Mutating a minibinder against methylmalonyl-CoA epimerase

The target is methylmalonyl-CoA epimerase from Actinomycetota.

Target sequence: MFAYNLHHVAIAVHDLDAALESHRLQYGIEASHREVVSSQGVEEAMLSIGGSSVQLLTPLSADSPVGRFLEKRGEGLHHIAYAVSDLEASLAHLAATGVRLIDTEPRIGGGGHRIAFVHPSSFGGTLIELVEVVR

Starting binder: QRAGDVFYDLADEVLNEYPEFSKAKDFAALVKKRIEESGQLSDEEKEEVIAFLEEHPTMVFIYIWFANPRGWQ

This is the structural model for those sequences.
């Protein structure tokens, strides 16, 4: 079965503290969670809003993949994430319908959730993450 | 750093040669081979960047896709 919620929109930023303060001052949104995600080479902050989140990503080092993304593209949208109830079934369905996958198997992401990335060619160059929320 | 620049250049070359790649693990395997064959890195530097690549294959692929001109819309 498929997506049941927009889990988050992820934005790459140079300075996590500055971006958090901007969101607090401009929109009244504060971080509900901060975490170093070593498997992705980032620190992330989740800003809860309306049952979904804005995810701010900052690189742990300039040579990390997100650090290099920032050098090349600047700050901005990195990916969107859909919450799915059954990640393996979702990946199997996408593969069977010809959708290209970056991750063919679940891996562990932020918050200990199971995740997988879908190739950006599936939706006009937009990077999509699937998240199975750990209860 | 210098070894990081060489690493990402080699990864970009692999994507340019094999633009149909979508699976990060398959992509990473080719990049690893390119690193092992490189004359631009010391043996110690090769071990370091290969360990990084193997820890972060998905995020490396995502970066290279977005950095490659073909992936910029």
């Amino acid at each position: 079965m498929f997506a049941y919620n927009l889990h988050h929109v992820a934005i790459a930023v140079h300075d996590l503290d500055a971006a958090l303060e901007s969101h607090r001052l401009q929109y009244g949104i504060e971080a509900s969670h901060r975490e170093v995600v070593s498997s992705q080479g980032v620190e992330e902050a989740m800003l809860s809003i309306g049952g979904s989140s804005v995810q701010l990503l900052t690189p742990l080092s300039a040579d990390s993949p997100v650090g290099r993304f920032l050098e090349k593209r600047g700050e901005g949208l990195h990916h969107i994430a859909y919450a799915v109830s059954d990640l393996e079934a979702s990946l199997a369905h996408l593969a069977a319908t010809g959708v290209r996958l970056i991750d063919t198997e679940p891996r562990i992401g932020g918050g200990g959730h199971r995740i997988a990335f879908v190739h950006p060619s599936s939706f006009g160059g937009t990077l999509i993450e699937l998240v199975e929320v750990v209860r | 750093q210098r070894a990081g620049d060489v690493f990402y250049d080699l990864a970009d070359e692999v994507l340019n040669e094999y633009p149909e790649f979508s699976k990060a693990k398959d992509f990473a395997a080719l990049v690893k081979k390119r690193i092992e064959e490189s004359g631009q890195l010391s043996d110690e530097e090769k071990e370091e960047v290969i360990a990084f690549l193997e820890e972060h294959p998905t995020m490396v692929f995502i970066y290279i896709w977005f950095a490659n001109p073909r992936g910029w819309q």

Every structure and binding outcome here comes from computation, not from experiment.

The first mutant has glutamate in place of Ala51 in the binder's third helix, and methionine in place of Val60 in its fourth. Ala51 has no steady target contact, and Val60 only grazes the target's Pro65. Predicted binding is impaired, and no reliable pose emerges. Either longer side chain might disturb the packing, but their effects can't be separated. The start remains the running best.

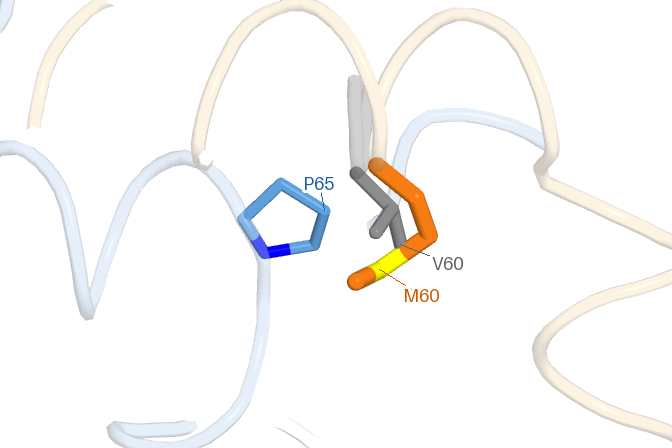
Methionine in place of Val60 near the target's Pro65, with the old side chain gray, the new one orange and the target's residue blue. Throughout, dashed lines are the polar contacts of just the one model drawn; some don't hold up in repeat predictions, and the text doesn't count them.

Next is glutamate in place of Asp5, a first-helix residue that forms a salt bridge with the target's Arg68. The model suggests that this loosens binding. It gives no dependable pose, but since the charge is unchanged, side-chain length probably matters.

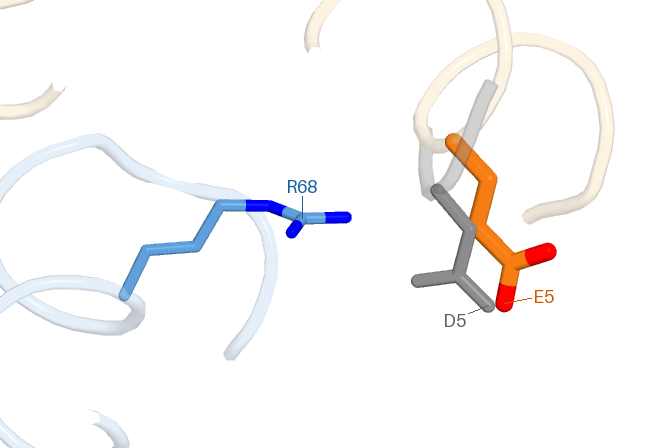
Glutamate in place of Asp5, with the target's Arg68.

Ala67, on the binder's fourth helix, rests against the target's Lys72. With tryptophan in its place, predicted binding gets worse. The binder's placement becomes uncertain, perhaps because an indole ring can't fit where a methyl group did.

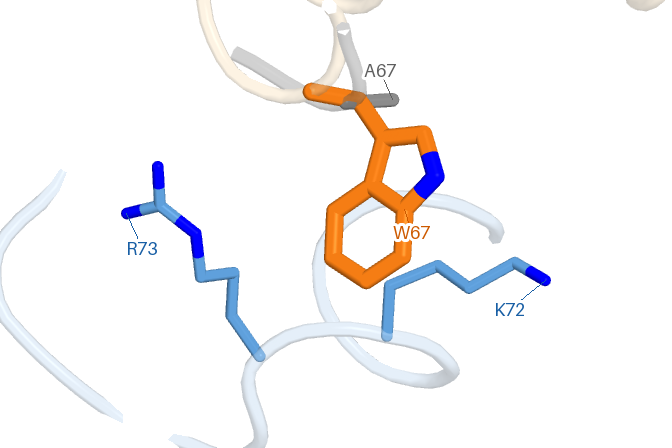
Tryptophan in place of Ala67, with the target's Lys72 and Arg73.

Another mutant puts aspartate in place of Tyr8 and tyrosine in place of Met59. On the first helix, Tyr8 hydrogen bonds to the backbone of the target's Asp63 and leans on its Arg68. On the fourth, Met59 lies against the target's Gln40 and Pro65. The binder is expected to end up binding worse, and has no clear pose. A lost ring at position 8 or a stiffer side chain at 59 could be responsible.

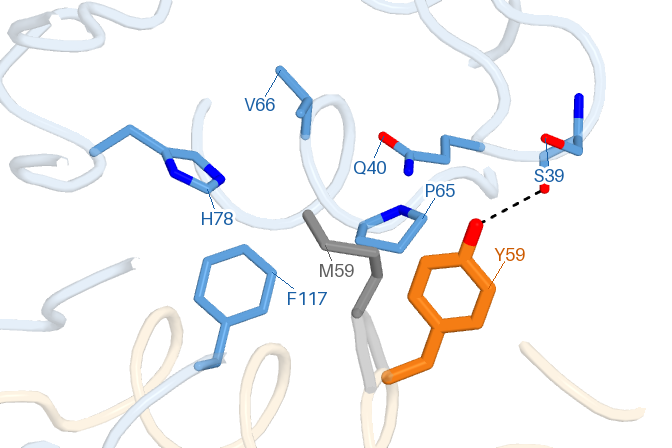
Tyrosine in place of Met59, with target residues including Gln40 and Pro65.

Now take serine in place of Thr58, a fourth-helix residue that hydrogen bonds to the target's Asp103 and nestles among its Ile102, Arg107 and Phe117. As modeled, this appears to impair binding, leaving the pose unresolved. Serine keeps the hydroxyl, so threonine's methyl group probably supplies useful packing.

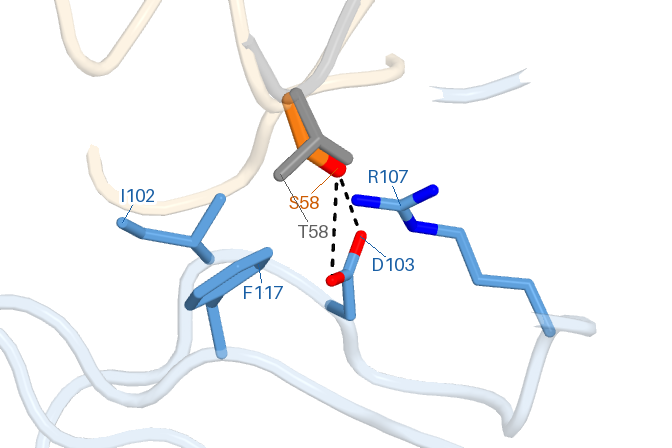
Serine in place of Thr58, with the target's Ile102, Asp103, Arg107 and Phe117.

The binder is then changed by leucine in place of Asp5, the partner of the target's Arg68. What follows is a predicted impairment, with no trustworthy pose. Leucine can't form the salt bridge, and given the glutamate result, this position seems to need both a negative charge and a short reach.

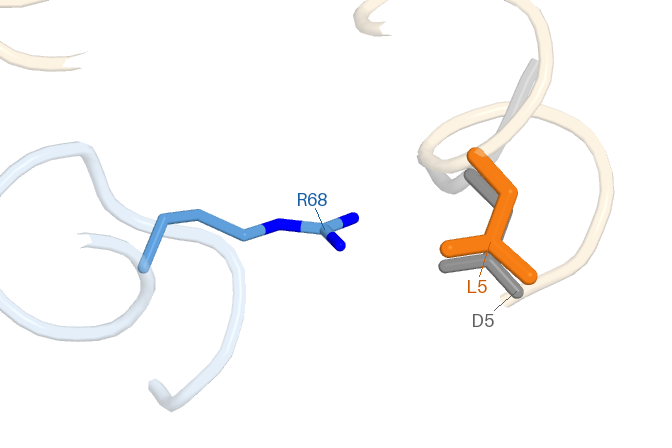
Leucine in place of Asp5, with the target's Arg68.

Leucine in place of Asp5 is also paired with arginine in place of Phe52, whose ring reaches from the third helix to the target's Pro65. The model suggests looser binding than for the running best, still the start, and can't place the binder reliably. The leucine is unfavorable alone, so this says little about the arginine.

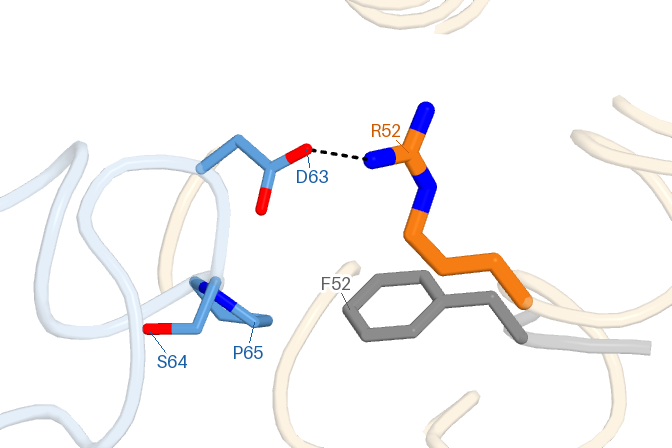
Arginine in place of Phe52, with the target's Asp63, Ser64 and Pro65.

In the loop after the binder's first helix, the backbone of Phe21 hydrogen bonds to the target's Arg100. With valine in its place, predicted binding gets far better, and this mutant becomes the running best. Val21 merely brushes the target's His119, and the Arg100 bond is gone. So are hydrogen bonds from binder Ser22 to target Leu101 and from binder Phe66 to target Arg73. The contacts don't explain the gain, though a small, beta-branched residue may suit the loop's shape.

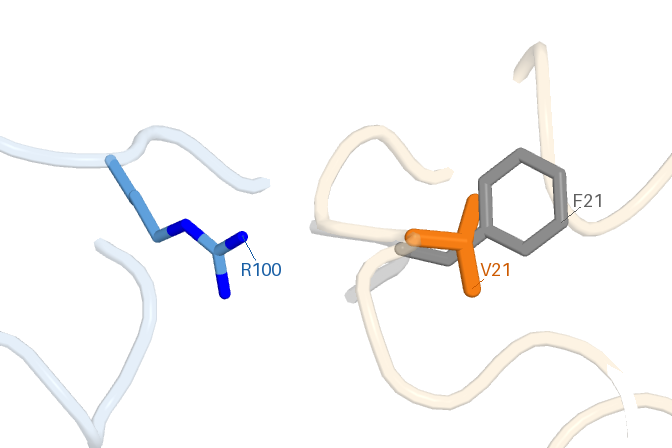
Valine in place of Phe21, with the target's Arg100.

On that background come lysine in place of Ala24 and leucine in place of Ile62. Ala24, on the second helix, touches the target's Ile102 and shares a backbone hydrogen bond with it. Ile62, on the fourth, meets the target's hydrophobic Ile102, Phe117 and Leu127. The binder ends up with far worse predicted binding and no settled pose. Either mutation could spoil the close fit around this patch.

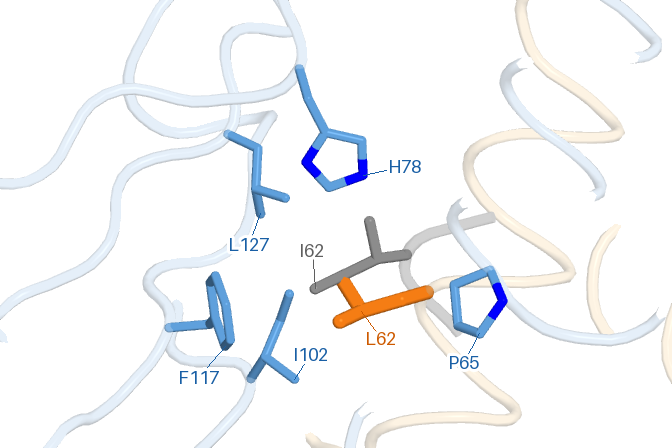
Leucine in place of Ile62, with target residues including Ile102, Phe117 and Leu127.

What is modeled next is isoleucine in place of Trp65, a fourth-helix residue lying against the target's His119 and Pro120. It appears to enhance predicted binding and is carried forward. Ile65 contacts the target's Ile102 and Pro120, the backbones of binder Pro19 and Val21 bond to target Arg100, and binder Phe66 reaches target His78. Meanwhile, binder Ser22 and Phe61 leave target His119, and binder Ile62 leaves target Ile102. The smaller hydrophobic side chain probably lets helix and loop settle more comfortably.

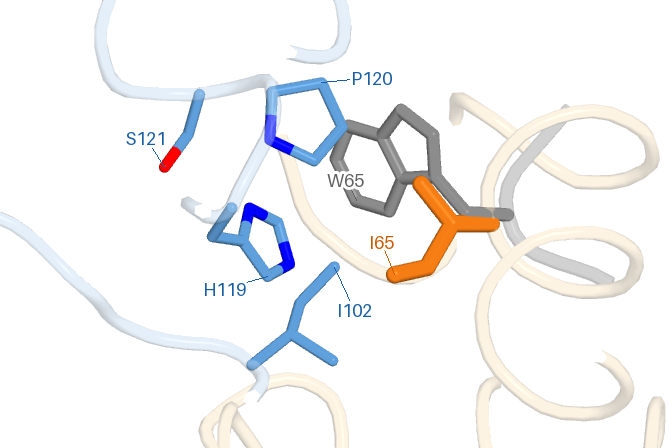
Isoleucine in place of Trp65, with the target's Ile102, His119, Pro120 and Ser121.

The following mutant has glutamate in place of Tyr8, which touches the target's Asp63 backbone and Arg68. The computed result is weaker binding. Glu8 forms salt bridges with the target's Arg68 and Lys72, but sits near its like-charged Glu71, and binder Asp5 loses its own bridge to Arg68. The new charge pairs apparently don't make up for that and the missing tyrosine.

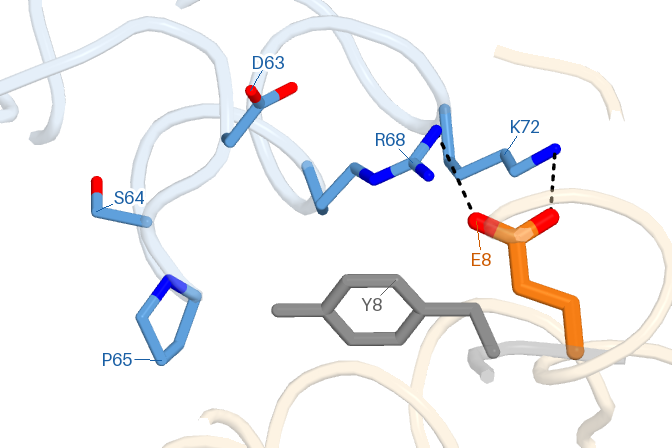
Glutamate in place of Tyr8, with target residues including Asp63, Arg68 and Lys72.

Glutamine in place of Tyr8 puts a neutral amide at the same site. The modeled complex suggests much looser binding than for the running best. Gln8 hydrogen bonds to the target's Lys72, while the binder's Asp5 bridge again disappears and its Tyr63 comes off the target's Phe69. With or without a charge, a flexible polar side chain seems a poor substitute for a ring that can lie against arginine.

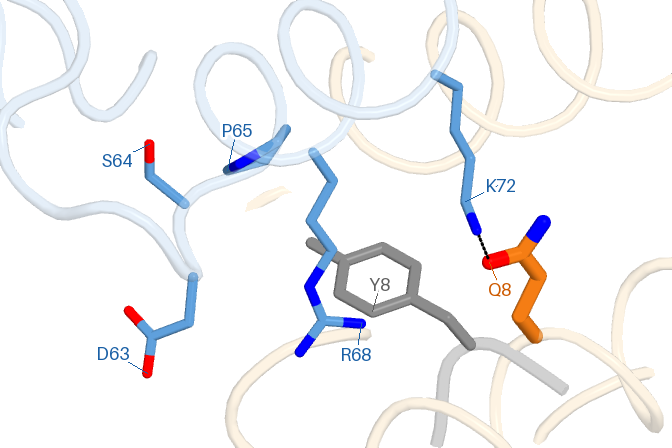
Glutamine in place of Tyr8, with target residues including Asp63, Arg68 and Lys72.

When it comes to leucine in place of Val21, whose backbone bonds to the target's Arg100, predicted binding gets worse. That bond survives, but binder Phe61 loses touch with target Ile102. Valine has outranked both phenylalanine and leucine, which fits a loop that prefers a compact, beta-branched residue.

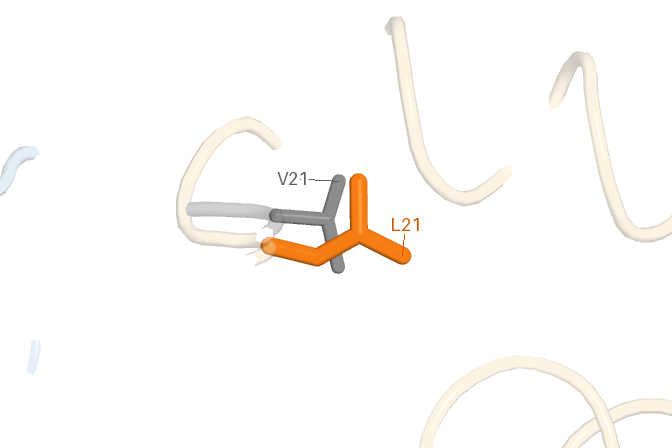
Leucine in place of Val21, with no target residue close enough to be drawn.

As for leucine in place of Ile62 alone, where isoleucine now rests on the target's Phe117 and Leu127, the binder is predicted to bind far worse. Leu62 keeps both partners and adds the target's Ile102, so the contacts don't account for the drop. The patch may need isoleucine's particular shape, and this mutation could be enough to explain the earlier result with Lys24.

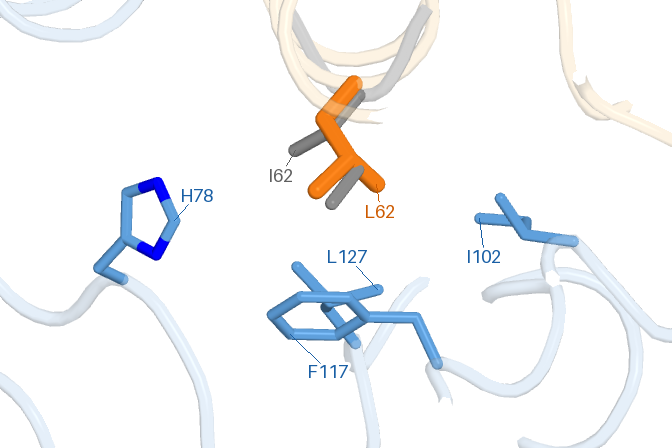
Leucine in place of Ile62, with the target's His78, Ile102, Phe117 and Leu127.

Arginine in place of Phe52 is also modeled alone, replacing a ring that now covers the target's Ser64 and Pro65. It appears to leave predicted binding about the same and isn't kept. Arg52 forms a salt bridge with the target's Asp63, while binder His56 gains contact with target Pro65 and loses its hydrogen bond to target Ser39. The gains and losses plausibly cancel.

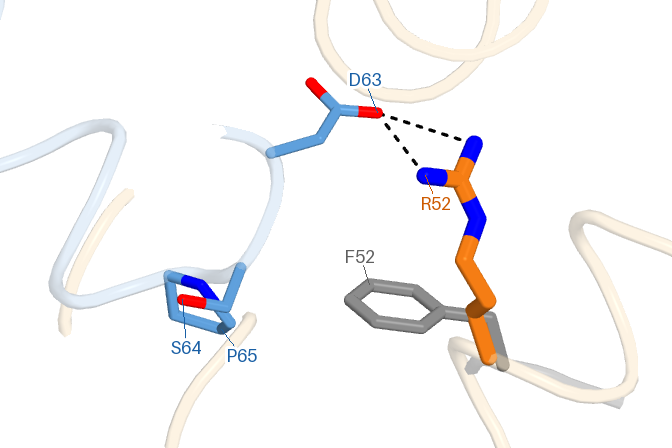
Arginine in place of Phe52, with the target's Asp63, Ser64 and Pro65.

The binder is next changed by serine in place of Gln1 and valine in place of Lys23. Gln1 has no steady partner, while Lys23, in the loop before the second helix, touches the target's Thr104. Predicted binding is enhanced, and both mutations join the running best. Ser1 hydrogen bonds to the target's Asp63 through both backbone and side chain, and Val23 keeps the Thr104 contact. An anchored N-terminus or a firmer loop could be the reason, but neither mutation is tested alone.

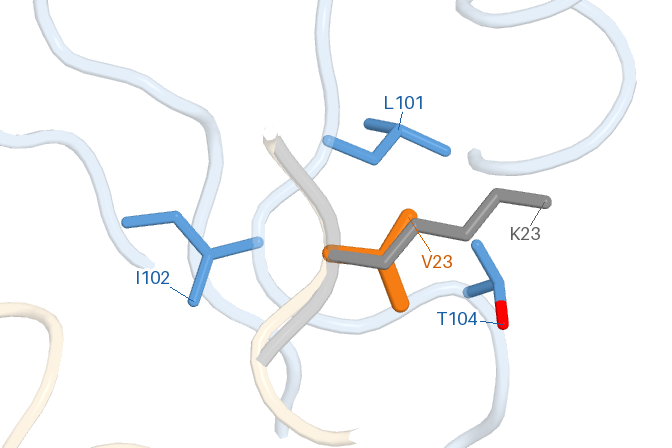
Valine in place of Lys23, with the target's Leu101, Ile102 and Thr104.

Leucine in place of Trp72 alters the binder's tail, where the indole lies against the target's His119, Pro120 and Ser121. The modeled complex suggests essentially unchanged binding, so tryptophan stays. Leu72 touches the target's Pro120 and Gly125. The target's Arg100 bonds to the backbone of binder Gln73 instead of Pro19, and binder Phe66 leaves target His78. The tail seems able to accommodate either hydrophobic residue.

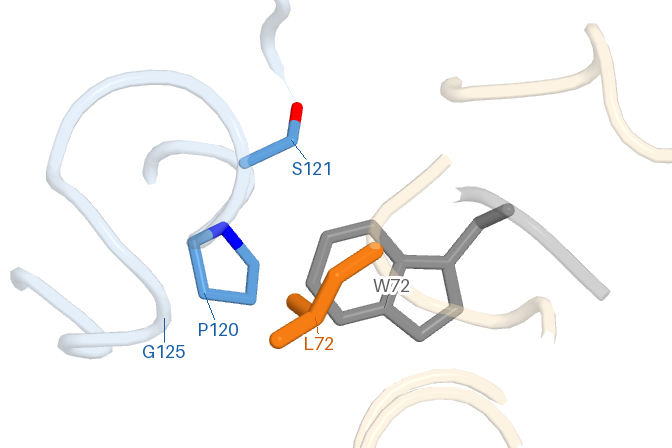
Leucine in place of Trp72, with the old binder laid onto the new pose beside the target's Pro120, Ser121 and Gly125.

The best design overall carries Ser1, Val21, Val23 and Ile65. It has a confidently modeled interface and is predicted to bind far better than the start.

Final binder: SRAGDVFYDLADEVLNEYPEVSVAKDFAALVKKRIEESGQLSDEEKEEVIAFLEEHPTMVFIYIIFANPRGWQ

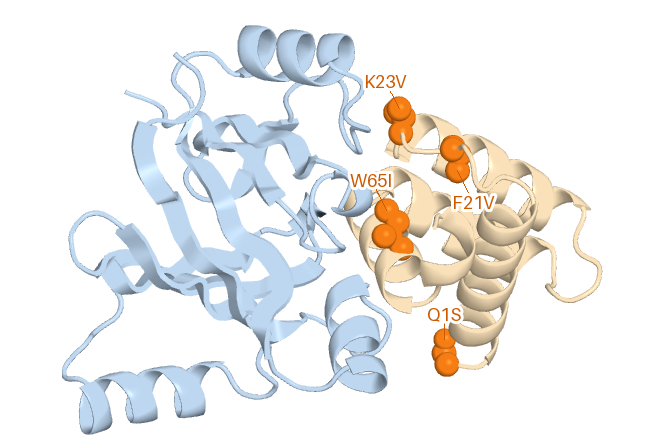
The whole final complex, with the target pale blue, the binder pale orange and the side chains that differ from the start as orange spheres.

The predictions favor a binder whose fourth helix fits closely against the target's Ile102, Phe117, Pro120 and Leu127. That means threonine at 58, which also bonds to the target's Asp103, isoleucine rather than leucine at 62, and isoleucine rather than tryptophan at 65. The binder's Met59, Tyr63 and Phe66 extend this surface toward the target's Pro65 and Phe69, though their individual contributions are untested.

Around the target's Asp63 and Arg68, the predictions favor aspartate at binder position 5 and tyrosine at 8. The binder's loop and Ala24 meet the target's Arg100 and Ile102 largely through backbone hydrogen bonds, with valine preferred at 21. Ser1 and Val23 are favored as a pair, while position 52 tolerates arginine and 72 tolerates leucine. Avoid larger residues at 21, tryptophan at 67 and flexible polar replacements for Tyr8, and don't assume that a conservative swap at 5, 58 or 62 is harmless.